The starting design was a helical minibinder of 94 residues, modelled against the bacterial ribonuclease VapC. Every structure and binding outcome described here was computed, and none was measured.

Target sequence: MMRVMLDTSAYSAFMRGHPELAHALQQADEIYLNAVIVGELLAGFMRGKYRKKNQLELQQFLASPRVSIVDINEETAERYAVILDALWKAGTPIPTNDIWIAASAMQHGCRLLSADAHYQKVGQIIVGHFEAS

Starting binder sequence: SEEEFLELLEQLLAALQKVIKALKAGNSEGAEAGLKEIKEILKEMFKVIESKEQAEDLKNALIALFVPDAPKKHVESFKKWVNGIFEIGVKEHN

Predicted complex (target, then binder):
């Protein structure tokens, strides 16, 4: 079973037709987002020109049977603490939202698809890094 | 207008789901009917699209929303079909 998680950069690139992401999502058995990712997307839509269009497209994407939003809960928080401690010890801090996204990916055994190089510093997860065009 | 575009977009997304559902069920007649709906909706959308960029974004979104749900064997044929429609539609309405 192949599980992937999309951060904001991956969702946006996928919607623009990025071929590596199209291939990855077609191969995945389950596609995950968490509340942090969805919140970042919605906030970005509120500041852009195409708010309603972008909201409709996200609703359609989330309606897919393979797509789920996973909860941030106590198990997520436990993994957040492990990741944060490791980043502190390595001297390689990343933004707090990114730690929560990584913790969800760890909790659910997801490969995290992202254009953000920050995630490569998180040894507890498998990252599918791609170049944003 | 933006309101016309959004109304057509809602119809387009609904027709896309009809196609995907029919393809999953092996219902070729239902899938063909849904594809015809998509084509007719796109003809109306081309009348209100204001730029080549907007048309490209719409094409990419339509393909991207097909991929998560559709049977894998239909993905490449759907991409080719949509690309052909947009090549013709953009030329005729721009």

The binder sat on the target mainly through its first and third helices. Along helix 1, F5, L6, L9, E10, L13 and Q17 lay against a target helix carrying K52, K53, L56 and Q60. From helix 3, A64, L65, V67 and P68 covered a hydrophobic patch formed by target F14, M15 and F61. Hydrogen bonds flanked that patch, from binder N60 to the backbone of target R16 and from binder D69 to target S64. In helix 4, K72 and V75 rested on target Q26. Each step mutated the best design so far, the incumbent, and was compared with it.

Step 1 changed L to P at position 9 and E to Q at position 10, and computed binding went down sharply. In helix 1, L9 had touched target K53 and L56, with E10 also on L56. The variant could not be placed reliably on the target. Proline lacks the backbone NH that a helix needs, making it the likelier culprit, though the mutations were not separated.

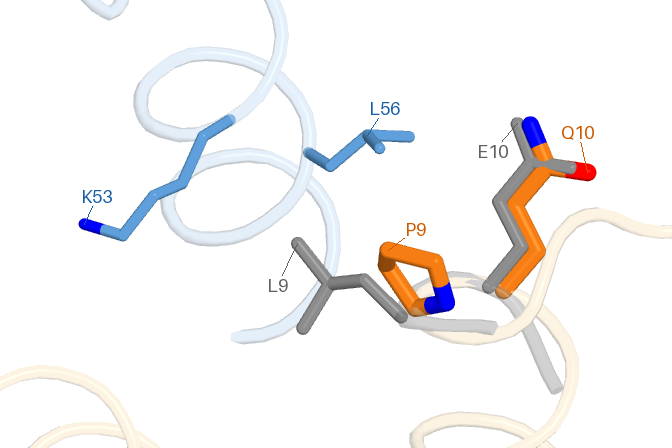
L to P at position 9 and E to Q at position 10 are overlaid on the earlier pose near target K53 and L56, with old side chains gray, new ones orange and target residues blue. Here and below, any dashes link polar atoms that lie close in one sampled model; the text counts only contacts that most of the models share.

Step 2 tried L to M at position 9 alone, which also sent computed binding far down. Leucine's packing against target K53 and L56 gave way to an uncertain binding mode. Methionine is hydrophobic and comfortable in helices, so those properties alone were apparently not enough here.

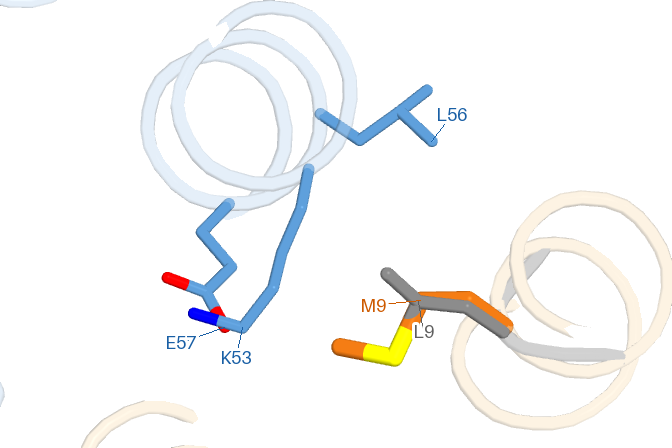
L to M at position 9 is laid onto the earlier pose beside target K53, L56 and E57.

In step 3, L to M at position 6 and L to A at position 13 brought a large drop in computed binding. Binder L6 had leaned on target K52 and K53, and L13 on target L56 and Q60. No dependable pose emerged. A more flexible side chain and a much shorter one may together have loosened the hydrophobic face of helix 1.

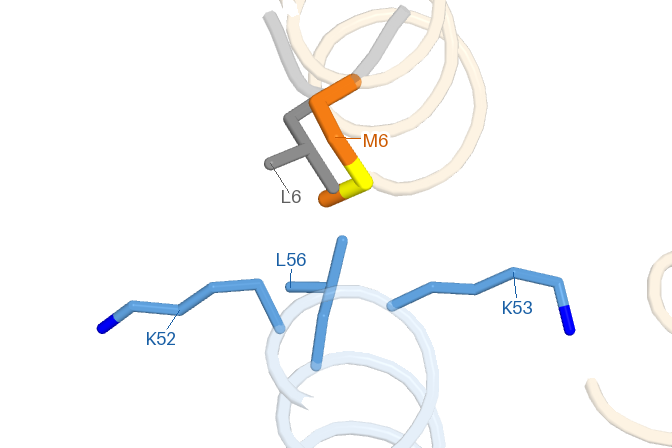
L to M at position 6 is shown with target K52, K53 and L56.

Step 4 combined L to R at position 65 with D to R at position 69, and computed binding fell steeply. Binder L65 had nestled among target M15, Q60 and F61, while D69 hydrogen-bonded to target S64. The new contacts could not be determined, but burying a charge in a largely nonpolar site is usually costly.

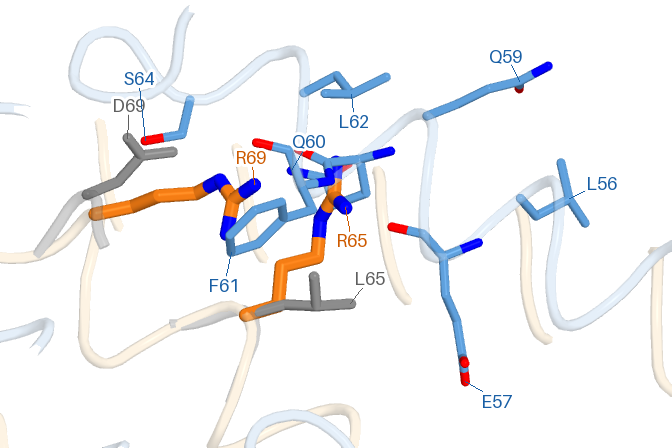
L to R at position 65 and D to R at position 69 are overlaid on the earlier pose, with target residues including Q60, F61 and S64.

With K to S at position 24 and L to F at position 65, step 5 lowered computed binding. Binder K24, in helix 1, had only grazed target P65, whereas L65 was central to the interface. The variant had no trustworthy placement, so it is only an inference that a rigid ring fitted the leucine's space poorly.

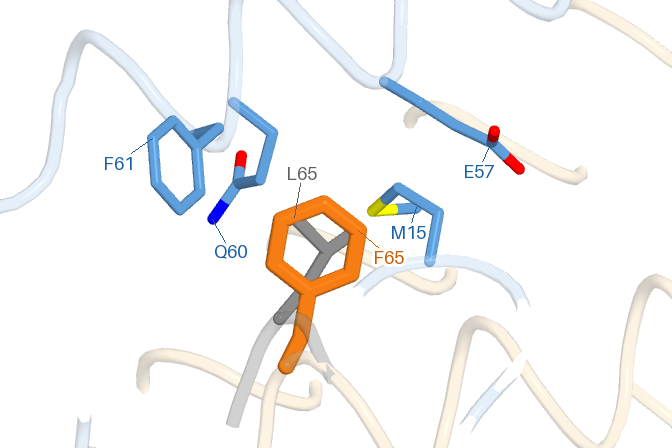
L to F at position 65 appears among target M15, E57, Q60 and F61.

Step 6 changed N to Q at position 60 and K to E at position 72. Computed binding went down a long way, and the pose became uncertain. Binder N60 had touched target R16 and G17 and bonded to the R16 backbone, while K72 lay on target Q26. Glutamine's extra methylene could have spoiled that hydrogen bond, although the charge reversal may have contributed.

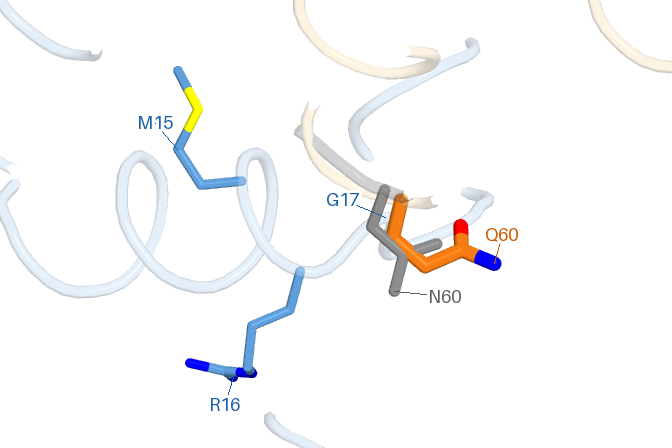
N to Q at position 60 is shown beside target M15, R16 and G17.

Step 7, F to Y at position 5 with L to K at position 13, cut computed binding heavily. Binder F5 had rested on target K53, and L13 on target L56 and Q60. No reliable complex was predicted. As in step 3, losing the leucine beside target L56 was a plausible cause, but both times a second mutation came with it.

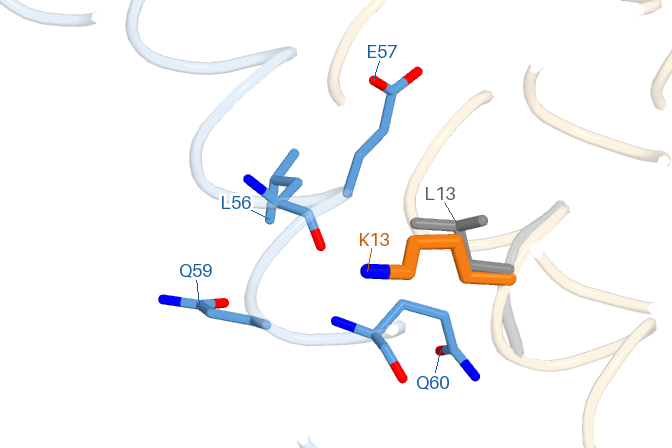
L to K at position 13 is superimposed on the earlier pose near target L56, E57, Q59 and Q60.

Step 8 made a single mutation, E to K at position 56, and computed binding went far down. Binder E56, in helix 3, had made no consistent contact with the target, and the variant had no settled pose. The contacts do not explain this result.

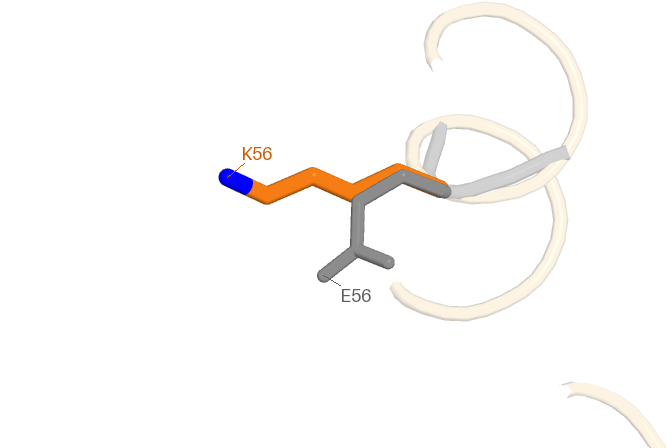
E to K at position 56 is laid onto the earlier pose, with no target residue near enough to draw.

In step 9, L to Y at position 9 and K to E at position 72 left computed binding about level, so the starting design remained the incumbent. Binder Y9 kept the contact with target K53, gave up L56, and both touched and hydrogen-bonded to E57. Binder E72 traded packing on target Q26 for a hydrogen bond to Q27, and binder V67 picked up target L25. Position 9 could evidently hold a polar ring, perhaps because the bond to E57 made up for lost packing.

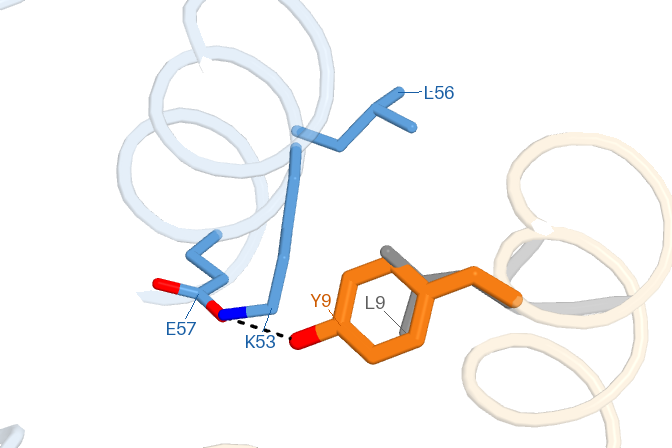
L to Y at position 9 is shown against target K53, L56 and E57.

Step 10 paired F to Y at position 5 with Q to F at position 17, and computed binding went down. These helix 1 residues had touched target K53 and Q60, respectively, and their replacements could not be located with confidence. Phenylalanine cannot pair with the Q60 amide as glutamine can, but the tyrosine, also present in step 7, could equally have been responsible.

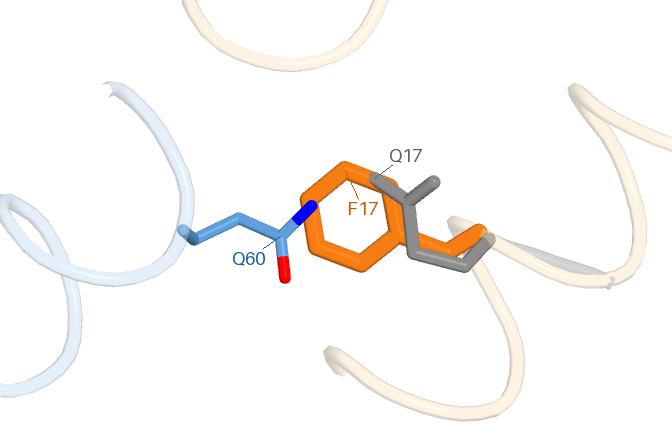
Q to F at position 17 is overlaid on the earlier pose next to target Q60.

L to A at position 65, the only mutation in step 11, drove computed binding sharply down. The variant had no convincing pose. A methyl group probably could not fill the space that leucine had occupied among target M15, Q60 and F61, and this time the loss belonged to position 65 alone.

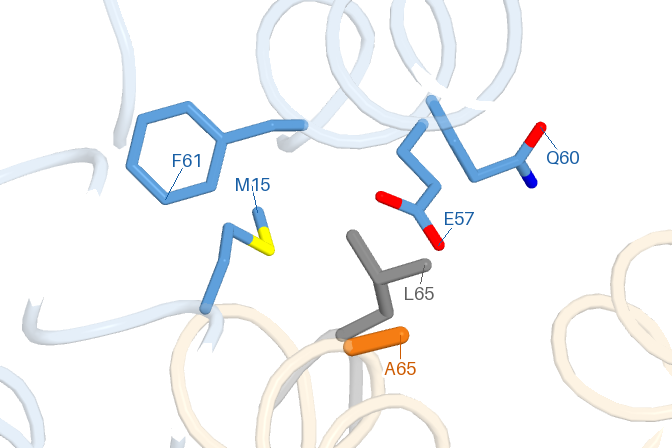
L to A at position 65 is shown with target M15, E57, Q60 and F61.

Step 12 introduced E to R at position 10 and P to E at position 71, with a large fall in computed binding. Binder E10 had lain against target L56, while P71 sat in a loop without a lasting target contact. The resulting pose was unreliable. Either a positive charge near the target's lysine-rich helix or a loosened loop could have been to blame.

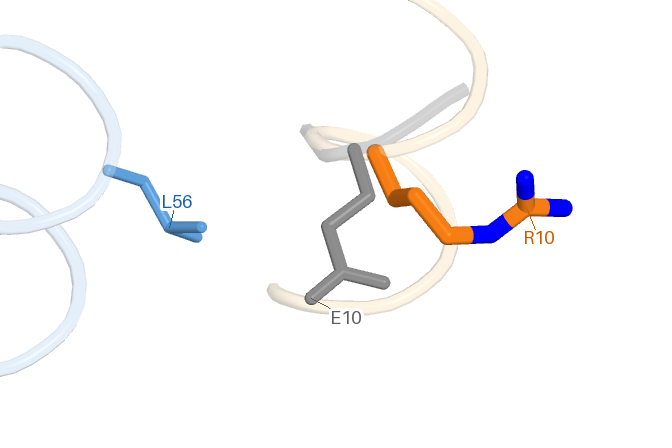
E to R at position 10 is placed on the earlier pose beside target L56.

Step 13 changed K to E at position 39 and E to K at position 56. Computed binding went up by a large margin, and this variant became the incumbent. Neither position, in helices 2 and 3 respectively, held a steady target contact before or after. Elsewhere, binder V67 gained target L25 and binder D69 gained target P65, which hardly explains so large a change. The mutation at position 56 had been very damaging alone in step 8. The pair preserved the binder's net charge and may have suited its internal electrostatics, but position 39 was never mutated alone, so the credit goes to the combination.

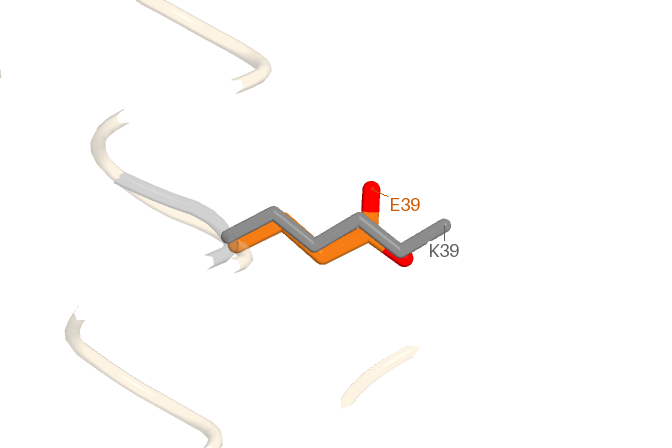
K to E at position 39 is shown, with no target residue within drawing distance.

In step 14, A to G at position 64 and K to R at position 72 took computed binding down from the new incumbent. Binder A64 had fitted against target F14 and M15, whereas glycine only brushed F14. Binder K72 had touched target Q26 and, in this incumbent, bonded to Q27. Arginine instead bonded to the backbones of target Q26 and A28 and formed a salt bridge with D29, but came close to the positive charge of target R66. Binder D69 also gained a backbone hydrogen bond with target S64. Lost packing, glycine's weak helix preference or charge repulsion may have outweighed the new bonds.

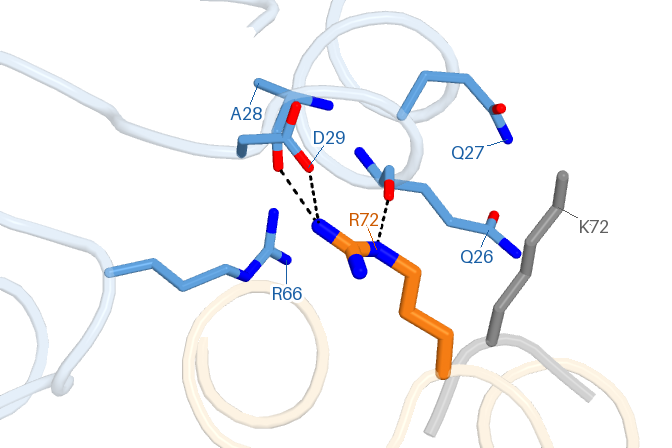
K to R at position 72 appears with target Q26, Q27, A28, D29 and R66.

Step 15 brought L to H at position 9 and D to S at position 69, and computed binding rose, so both were carried forward. Where leucine had touched target K53 and L56, histidine lay against K53 and E57 and hydrogen-bonded to E57. Binder S69 bonded to target S64, replacing aspartate's contact with target P65, and binder L13 shifted from target Q60 to E57. Like tyrosine in step 9, histidine offered a ring for packing and a donor for the carboxylate, which methionine could not. That chemistry plausibly helped, though its share cannot be separated from the serine's.

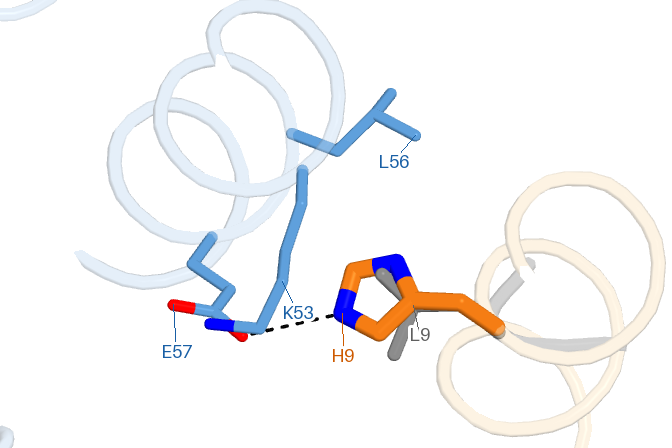
L to H at position 9 is shown beside target K53, L56 and E57.

Step 16 changed P to L at position 68, and computed binding went up, giving a new incumbent. Near the end of helix 3, proline had by then been touching target F61 and S64, with a backbone hydrogen bond to R66. Leucine kept all of that and also reached target F14, suggesting that the larger side chain covered the aromatic patch more fully. Binder H9 gained target L56 as well. The improvement came although binder L65 lost a contact with target E57, binder V75 left target Q26, and binder V67 lost a backbone hydrogen bond with target R66.

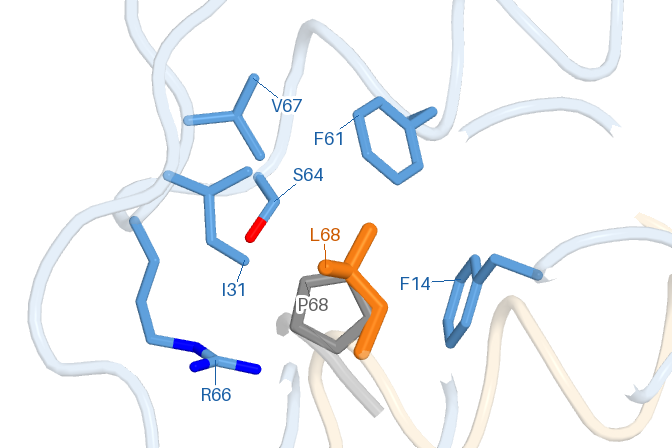
P to L at position 68 is shown among target F14, I31, F61, S64, R66 and V67.

Step 17 tried E to D at position 10 with L to Y at position 65, and computed binding dropped steeply. The shorter aspartate scarcely reached target L56. Tyrosine retained target Q60 but lost M15 and F61, the hydrophobic part of leucine's site. Binder L13, Q17 and L68 also lost their respective contacts with target E57, Q60 and F14, and a new salt bridge from binder D57 to target R16 did not compensate. A bulky polar ring may have unsettled both helices, consistent with the phenylalanine result in step 5.

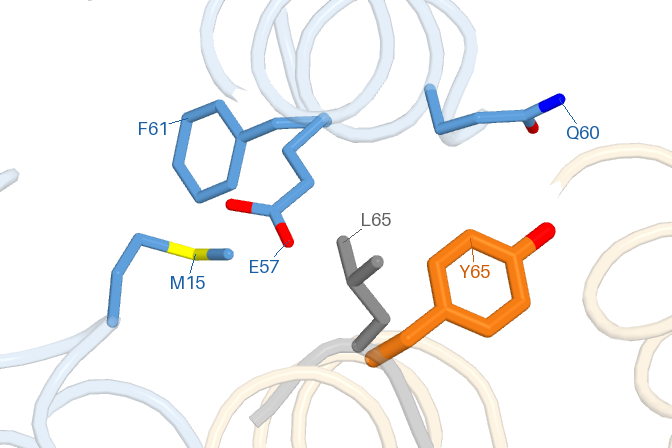
L to Y at position 65 appears alongside target M15, E57, Q60 and F61.

G to A at position 34, in step 18, left computed binding essentially unchanged and was not kept. This helix 2 position had no persistent target contact with either residue. Alanine generally favors helices more than glycine does, but no benefit showed here.

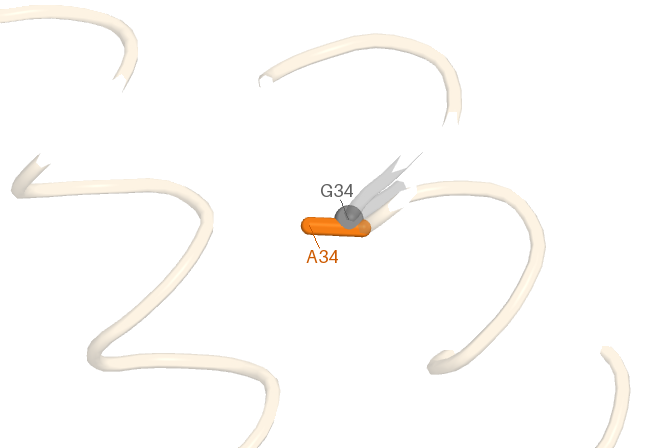
G to A at position 34 is shown, with no target residue close enough to include.

Step 19 applied L to A at position 65 to the current incumbent, and computed binding went far down. Alanine made no stable contact where leucine had met target M15, Q60 and F61. Binder L13 also lost target E57, and binder Q17 lost target Q60. Together with step 11, this suggested that L65 was an anchor in both backgrounds and helped to seat helix 1.

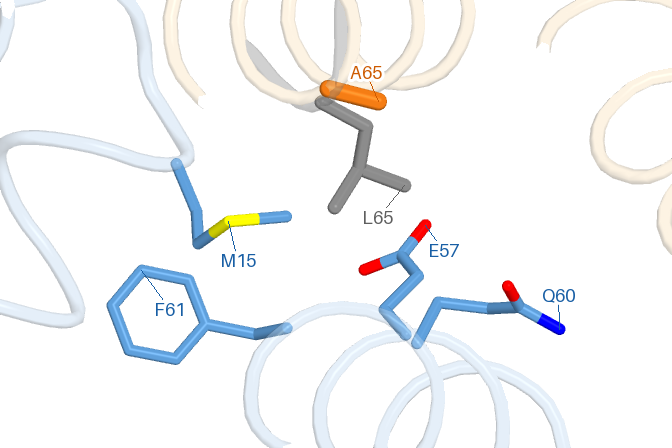
L to A at position 65 is drawn with target M15, E57, Q60 and F61.

The best design overall was the one from step 16, with computed binding far above that of the start. It carried L to H at position 9, K to E at position 39, E to K at position 56, P to L at position 68 and D to S at position 69, and its interface was predicted with confidence.

Final binder sequence: SEEEFLELHEQLLAALQKVIKALKAGNSEGAEAGLKEIEEILKEMFKVIESKEQAKDLKNALIALFVLSAPKKHVESFKKWVNGIFEIGVKEHN

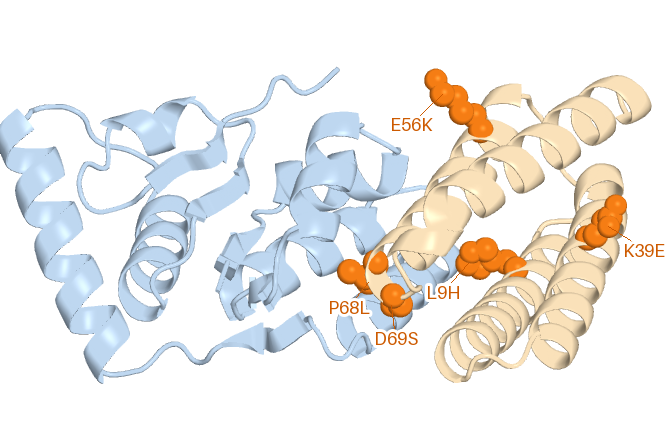
The whole final complex is shown with the target pale blue, the binder pale orange and the side chains that differ from the start as orange spheres.

For this target, the predictions favor well-fitted aliphatic side chains over the patch formed by target F14, M15 and F61. The clearest evidence is for leucine at binder positions 65 and 68, each supported by single mutations, with A64 and V67 completing the cover. Along the target helix from K52 to Q60, they favor keeping binder F5, L6, E10, L13 and Q17, although these were only changed in pairs. Position 9 appears suited to a ring that can hydrogen-bond to target E57, with histidine favored in the company of S69. At the edges, the best model has binder N60 and K72 bonding to the backbones of target R16 and Q26, and away from the interface the predictions favor binder E39 and K56 together.

They argue against a small, charged or aromatic residue at binder position 65, methionine or proline at position 9, and lysine at position 56 without its partner mutation. On the weaker evidence of paired mutations, they also disfavor glycine at position 64 and alanine or lysine at position 13. Extra hydrogen bonds and salt bridges at the rim did not rescue computed binding when packing on the hydrophobic patch was lost.